Interviewer: The starting design is an antibody Fv against a Myb-like domain-containing protein from Mesangiospermae, the flowering plants.

Target sequence: MSSSQSQGSTGTWTAKQNKAFEKALAVYDMDTPDRWSNIAKAVGGNKTAEEVKRHYDILVHDILFIESGGVPFPNYKDH

Starting Fv: VH: QVQLTESGPGLVAPSQSLSITCTVSGFSLSLNAMHWVRQPPGKGLEWLVVIFFDGDAEYNSALKSRLSISKDNSKSQVFLKMNSLQTDDTAMYYCARLAGTSYWGQGTTLTVSS VL: DIELTQSPATLSVTPGDSVSLSCRASQSISSFLHWYQQKSHESPRLLIKYATTLQSGIPSRFSGSGSGTDFTLSINSVETEDFGMYFCQQANTLVRTFGGGTKLEIK

Co-folded model of the target and the binder:
């Protein structure tokens, strides 16, 4: 299967939403029941638990890449 | 395995500054918020500050004017500074990851005395 | 800030007794309440997370209940090693709040 042309469907994240996301991660951790739903409520803007989980996965990937000596992506902002 | 270790000056004179360091292992400071909590002798726990993934912080409002926190992710270290120490700042100072599975350091004692 | 009120301040018991410690929050914190034990000269030790979940390695004689504003830590058949301080902590907000503690002491 080729998904060579799939326009990303991830909604945009404002600086305010990214800040709320980081604060919510400091409250809701991997042991928290319904972690992603709770973070989604905290972020607002109709973000879903699934969108929040994906956003987290991207964050983790970017941090691990940087910590392994990689170079940050040029258009990376408050993620 | 997760470990947190505080180190600090032990004894400090009034009006001086506290600088204490928390060294962590077993997890990334880029992915975990870190807290400082103190406990005066024979008393309860008082939350001081959290530092977020990106280095921003939220402080106990009563102490905000005297506290600052920073970290160095590459060295796995968190730094707490408190200015204008008085005798009632005498306490055990803990760094902690206060996630659901909480991890605490052993604490470092600060005594403020002339 | 969310206040946590623990009661009683001191509880004097004989080993073998069963006890309950109370923690009341000034506003709802759902189930985001943790219980800690602290013995002299030690850091806090997590017992119960999210009101009811026993932390790995903690004896089954400890249990937690409650949600919203009223929470209880129960110890079934207190053992001599259980004497010490017990604190509740809310984790519903960035600012963590601790209760004033309950001292469990030998009668």
């Amino acid at each position: 299967m080729s998904s060579s042309q799939s326009q990303g469907s991830t909604g945009t994240w404002t600086a305010k939403q990214n800040k709320a996301f980081e604060k919510a991660l400091a409250v809701y951790d991997m042991d928290t029941p319904d972690r992603w739903s709770n973070i989604a409520k905290a972020v607002g803007g109709n973000k879903t638990a699934e969108e929040v989980k994906r956003h987290y996965d991207i964050l983790v990937h970017d941090i691990l890449f940087i910590e392994s000596g990689g170079v940050p992506f040029p258009n990376y902002k408050d993620h | 395995q997760v470990q947190l270790t505080e180190s600090g000056p032990g004894l400090v004179a009034p009006s001086q500054s506290l600088s204490i360091t928390c060294t962590v292992s077993g997890f990334s400071l880029s992915l975990n918020a870190m807290h400082w909590v103190r406990q005066p002798p024979g008393k309860g726990l008082e939350w001081l500050v959290v530092i977020f993934f990106d280095g921003d912080a939220e402080y106990n409002s009563a102490l905000k004017s005297r506290l600052s926190i920073s970290k160095d992710n590459s060295k796995s270290q968190v730094f707490l500074k408190m200015n204008s120490l008085q005798t009632d700042d005498t306490a055990m100072y803990y760094c902690a990851r206060l996630a659901g599975t909480s991890y605490w350091g052993q604490g470092t004692t600060l005594t403020v005395s002339s | 800030d969310i206040e946590l009120t623990q009661s009683p301040a001191t509880l004097s018991v004989t080993p073998g007794d069963s006890v309950s410690l109370s923690c009341r929050a000034s506003q709802s914190i759902s189930s985001f309440l943790h219980w800690y034990q602290q013995k002299s000269h030690e850091s806090p030790r997590l017992l119960i997370k999210y009101a009811t979940t026993l932390q790995s390695g903690i004896p089954s004689r400890f249990s937690g209940s409650g949600s919203g504003t009223d929470f209880t830590l129960s110890i079934n058949s207190v053992e001599t090693e259980d004497f010490g301080m017990y604190f509740c902590q809310q984790a519903n907000t960035l600012v963590r709040t601790f209760g004033g503690g309950t001292k469990l002491e030998i009668k």

How does it sit?

Designer: All structures and binding effects here are computed predictions, not experimental findings. Numbering is sequential along each chain; binder residues carry VH or VL, and the rest are the target's.

The Fv covers a helical surface and an adjoining loop. CDR-H1 lies against Val60 and Ile63 and hydrogen-bonds to Glu67. CDR-H2 pairs VH Asp54 and VH Asp56 with Lys19, while CDR-L3 rests on Lys23 and Val27. CDR-H3, VL Lys49 and VL Tyr50 meet the acidic loop running from Asp29 to Pro33.

Interviewer: What happens with VH Asp56→Glu in CDR-H2 and VL Leu94→Val in CDR-L3?

Designer: That mutant scores below the start, which stays the current lead. The longer acid still pairs with Lys19, and the shorter valine still touches Lys23 and Val27. With the same partners throughout, the contacts don't explain the drop.

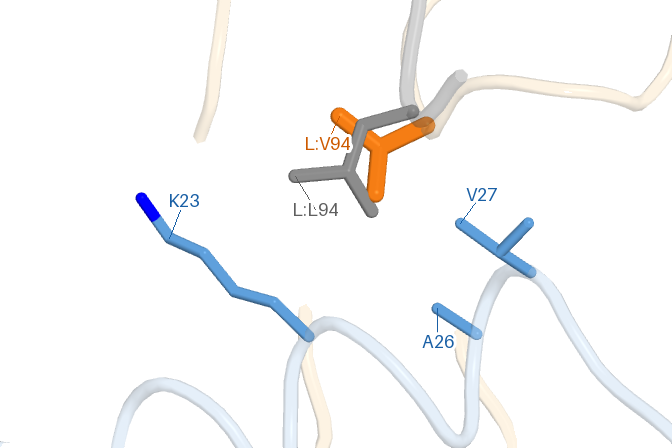
VL Leu94→Val beside Lys23, Ala26 and Val27, with the old side chain gray, the new one orange and target residues blue. These views use one predicted model apiece and draw its polar contacts as dashes; a bond that most other predictions lack is treated as absent in the text.

Interviewer: And VH Phe53→Arg, in CDR-H2?

Designer: It is expected to be a much stronger binder and becomes the current lead. The phenylalanine lay against Leu25; arginine instead packs against Glu22 and Leu59 and forms a salt bridge with Glu22. That acid sits close to VH Asp54, so a positive charge plausibly eases their repulsion while its long stem preserves some packing.

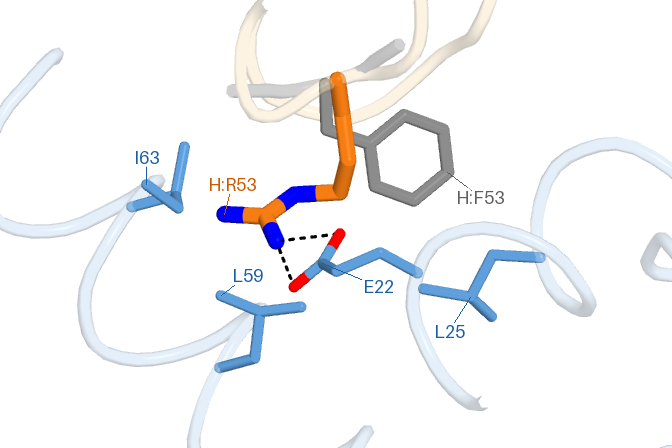
VH Phe53→Arg with Glu22, Leu25, Leu59 and Ile63.

Interviewer: How about VH Ser30→Asp, VH Phe52→Tyr, VL Asn92→Tyr and VL Leu94→Phe together?

Designer: They come out far behind the current lead in the prediction. The mutant has no reliable docked position, so its contacts can't be read. VH Ser30 had hydrogen-bonded to Glu67, which aspartate might repel. The other changes add bulk around Lys23, Ala26, Val27 and Tyr28, so crowding is also possible.

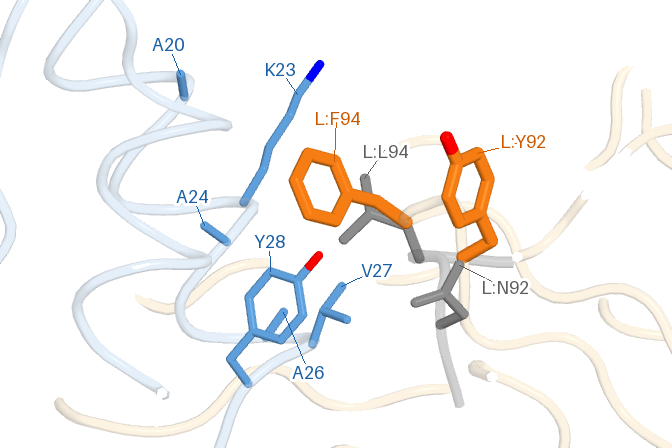
VL Leu94→Phe and VL Asn92→Tyr near Lys23, Ala26, Val27 and Tyr28.

Interviewer: What about VH Leu31→Ile, VH Phe52→Glu, VH Ala99→Val and VL Thr93→Val?

Designer: The mutant scores level with the current lead and isn't kept. VH Ile31 retains Val60 and Ile63 and reaches Leu64 and His79. VH Glu52 trades packing on Ala26 for a salt bridge with Lys19, while the valines keep their predecessors' partners. Elsewhere, VH Thr101 loses its hydrogen bond to Asp31, so gains and losses may cancel.

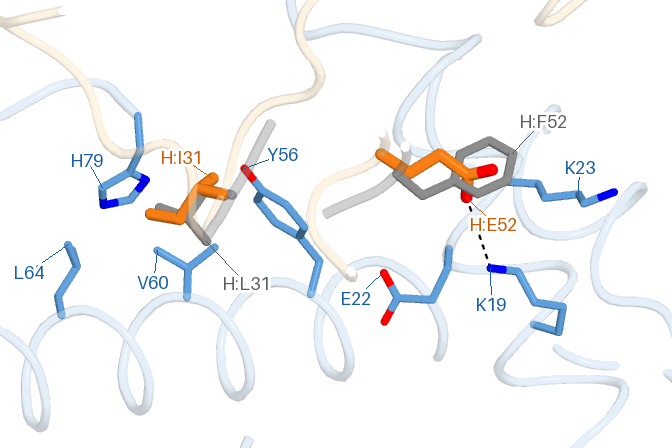
VH Leu31→Ile and VH Phe52→Glu with Lys19, Lys23, Val60, Leu64 and His79.

Interviewer: Take VH Ser28→Pro, VH Ser30→Asp, VH Asp56→Tyr and VL Tyr50→Gly.

Designer: This is expected to be a far weaker binder than the current lead, and its placement is too uncertain to interpret. The changes remove the serine hydroxyls that bonded to Glu67, an acid that paired with Lys19, and the ring covering Asp31, Thr32 and Pro33. Any of those losses could contribute.

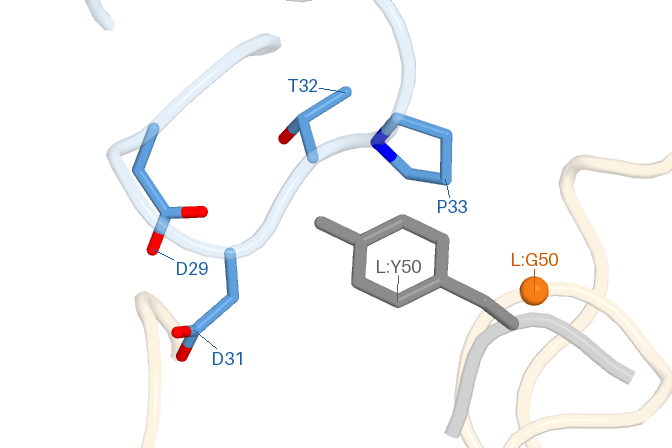
VL Tyr50→Gly, laid onto the earlier design's pose, with Asp29, Asp31, Thr32 and Pro33.

Interviewer: What do VH Ser28→Lys in CDR-H1 and VH Gly100→Lys in CDR-H3 do?

Designer: They score below the current lead. VH Lys28 replaces a hydrogen bond to Glu67 with a salt bridge, and VH Lys100 keeps the backbone bond to Asp29 while pairing with Asp78. VH Ser30 loses its packing on Ile63. Exposed salt bridges may not repay the cost of ordering flexible lysines, though the contacts leave the cause open.

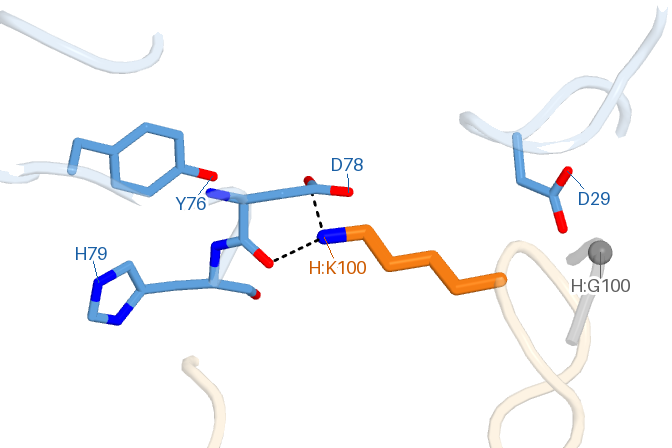
VH Gly100→Lys with Asp29, Tyr76, Asp78 and His79.

Interviewer: And VH Thr101→Arg, also in CDR-H3?

Designer: It comes out even in the prediction, so the current lead stands. Threonine hydrogen-bonded to Asp31, whereas arginine only grazes it. VL Lys49 gains a salt bridge with Asp29, which may compensate.

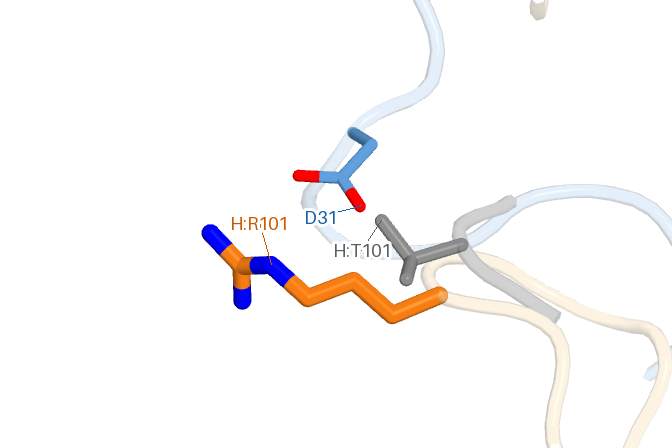
VH Thr101→Arg beside Asp31.

Interviewer: How does VH Asp54→Gly fare with VH Gly100→Tyr?

Designer: The pair scores far below the current lead. Glycine removes the repulsion with Glu22, but also the salt bridge to Lys19. Tyrosine lands on Thr32 and Pro33, and the backbone bond to Asp29 disappears. VL Phe32, VL Lys49 and VL Tyr50 all lose contacts with that loop, suggesting that the ring intrudes, although neither change is isolated.

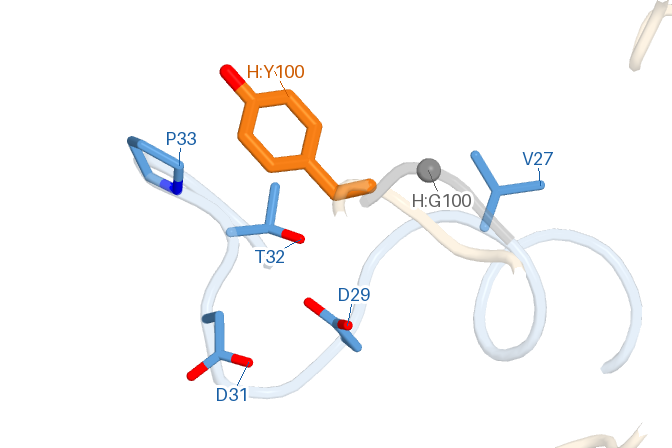
VH Gly100→Tyr, with the old binder laid onto the new pose, near Asp29, Asp31, Thr32 and Pro33.

Interviewer: What of VL Asn92→Ser, in CDR-L3?

Designer: Predicted binding is about the same, and the current lead stays. Asparagine only brushed Val27 and Tyr28, and serine brushes Val27, as fits a position at the rim.

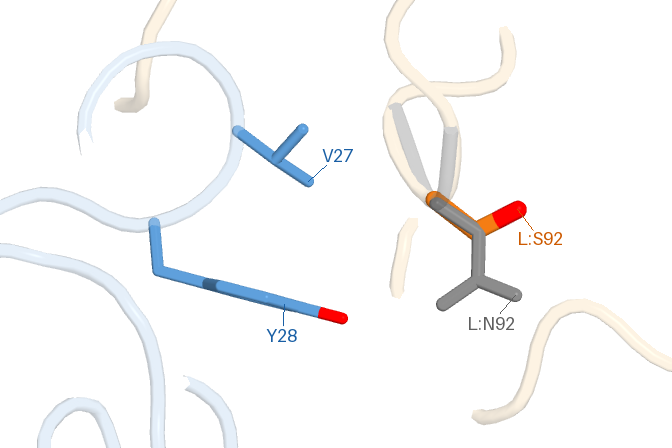
VL Asn92→Ser near Val27 and Tyr28.

Interviewer: And VH Met34→Val, in CDR-H1?

Designer: That ties with the current lead in the prediction and is set aside. Neither side chain makes lasting contact with the target.

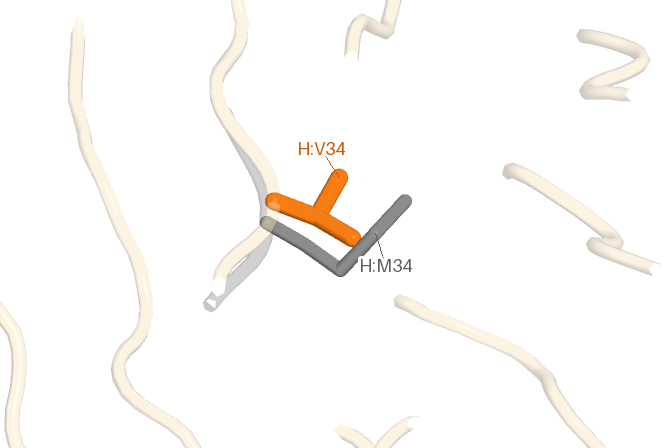
VH Met34→Val, with no target residue close enough to draw.

Interviewer: Suppose VH Ala33→Pro is combined with VH Phe52→Asp.

Designer: The mutant scores about the same, leaving the current lead in place. Proline sits on Ala26 as alanine did. Aspartate largely gives up the ring's packing on Lys23 and Ala26, but VL Leu94 now reaches Ala26. The aromatic ring appears dispensable, at least in this combination.

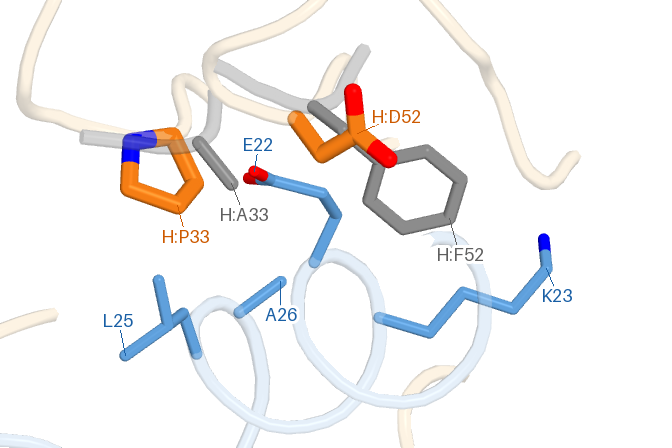
VH Phe52→Asp and VH Ala33→Pro with Glu22, Lys23, Leu25 and Ala26.

Interviewer: What about VH Ala33→Trp, VL Phe32→His, VL Thr93→Val and VL Leu94→Val?

Designer: They come out level in the prediction and aren't adopted. Tryptophan spreads from Ala26 onto Leu25 and Asp29. However, histidine keeps Tyr28 but loses Thr32, VL Val94 loses Lys23, and VH Arg53 stops packing on Glu22. VL Val93 remains peripheral. Added coverage in one place seems offset by losses elsewhere.

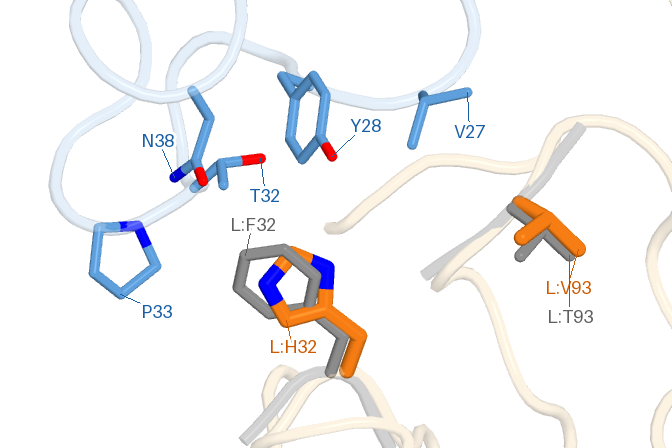
VL Phe32→His and VL Thr93→Val near Val27, Tyr28, Thr32 and Pro33.

Interviewer: And VL Tyr50→Ser, in CDR-L2?

Designer: It is expected to be a weaker binder than the current lead. Tyrosine covered Asp31, Thr32 and Pro33 and hydrogen-bonded to Thr32. Serine has a hydroxyl too, but hardly reaches the loop, and VH Thr101 loses its bond to Asp31. VL Lys49 gains contacts with Asp29 and Asp31, apparently too little to replace the ring.

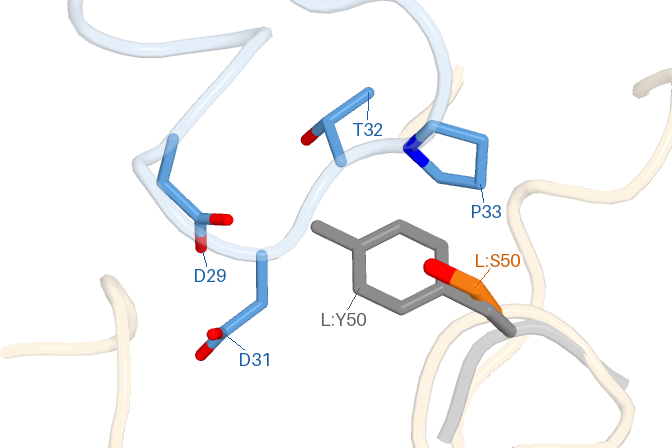
VL Tyr50→Ser with Asp29, Asp31, Thr32 and Pro33.

Interviewer: What does pairing VH Ala33→Pro with VH Thr101→Arg give?

Designer: It comes out ahead in the prediction and becomes the current lead. Proline keeps the contact with Ala26, while arginine again gives up threonine's hydrogen bond and only skims Asp31. Around them, VH Leu31 reaches Leu64, VL Lys49 pairs with Asp29 and packs on Asp31, and VH Asp54 no longer sits so close to Glu22. Neither change brought a gain in its earlier setting, so the benefit may depend on the combination, perhaps with proline stiffening CDR-H1.

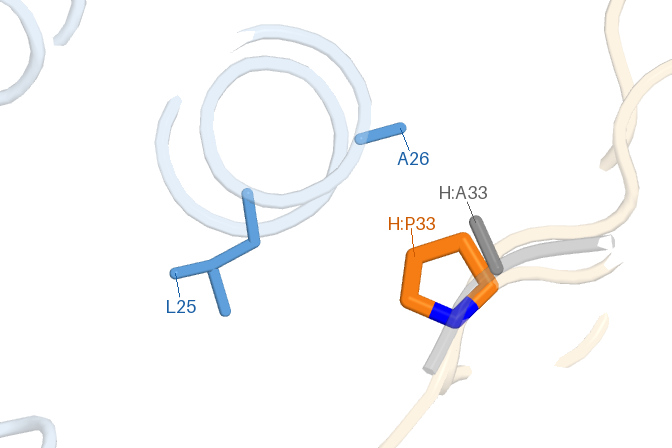
VH Ala33→Pro beside Leu25 and Ala26.

Interviewer: How about VH Met34→Val, VH Phe52→Leu, VL Asn92→Ser and VL Arg96→Ala?

Designer: That mutant scores above the current lead and replaces it. VH Leu52 keeps Lys23 but leaves Ala26, and VL Ala96 gives up arginine's hydrogen bond to the Ala26 backbone. VH Val34 and VL Ser92, each neutral alone earlier, still make little or no contact. Meanwhile, VH Arg101 settles onto Asp29 and bonds to it through the backbone.

Smaller side chains may let the Fv seat differently, but no single change earns the credit. There are costs too: VH Ser28 loses Glu67, VH Leu31 loses Leu64, VL Lys49 loses Asp29, and VH Asp54 is close to Glu22 again.

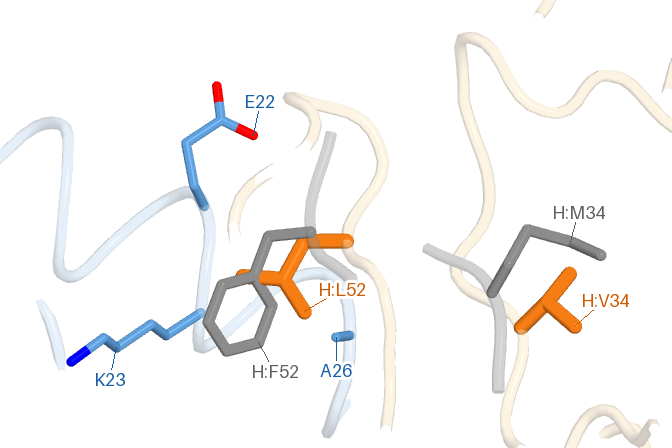
VH Phe52→Leu and VH Met34→Val, with Glu22, Lys23 and Ala26.

Interviewer: Which design is best overall?

Designer: That one, which is expected to be a far stronger binder than the start and has a confidently predicted interface. It carries VH Ala33→Pro, VH Met34→Val, VH Phe52→Leu, VH Phe53→Arg, VH Thr101→Arg, VL Asn92→Ser and VL Arg96→Ala.

Final Fv: VH: QVQLTESGPGLVAPSQSLSITCTVSGFSLSLNPVHWVRQPPGKGLEWLVVILRDGDAEYNSALKSRLSISKDNSKSQVFLKMNSLQTDDTAMYYCARLAGRSYWGQGTTLTVSS VL: DIELTQSPATLSVTPGDSVSLSCRASQSISSFLHWYQQKSHESPRLLIKYATTLQSGIPSRFSGSGSGTDFTLSINSVETEDFGMYFCQQASTLVATFGGGTKLEIK

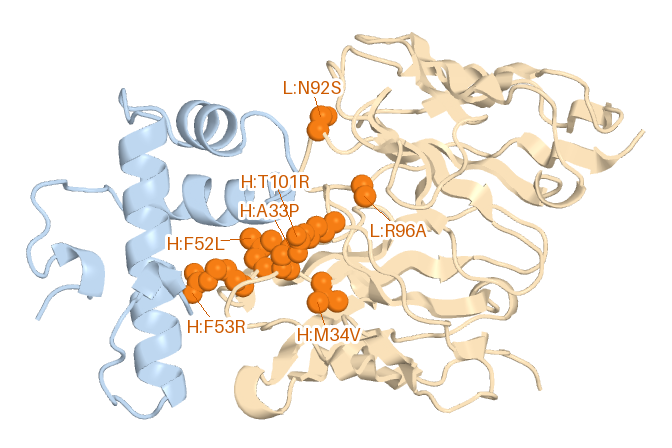
The whole final complex, with the target pale blue, the binder pale orange and side chains that differ from the start as orange spheres.

Interviewer: So what does this target want from a binder?

Designer: The predictions favor well-placed charges with hydrophobic packing between them. The clearest gain is VH Arg53 against Glu22 and Leu59. VH Asp54 and VH Asp56 pair with Lys19, while VL Lys49 and VH Arg101 pair with Asp31 in the final design. The ring of VL Tyr50 is favored over Thr32 and Pro33.

The packing comes from VH Leu31 on Val60 and Ile63, VH Pro33 on Ala26, VH Leu52 on Lys23, VL Leu94 on Lys23 and Val27, and VL Phe32 on Tyr28.

The predictions disfavor shrinking VL Tyr50. Less certainly, because the changes came in groups, they favor keeping VH Gly100 small beside Asp29 and keeping VH Ser30, rather than an acid, opposite Glu67. Extra salt bridges alone are no guide to better predicted binding.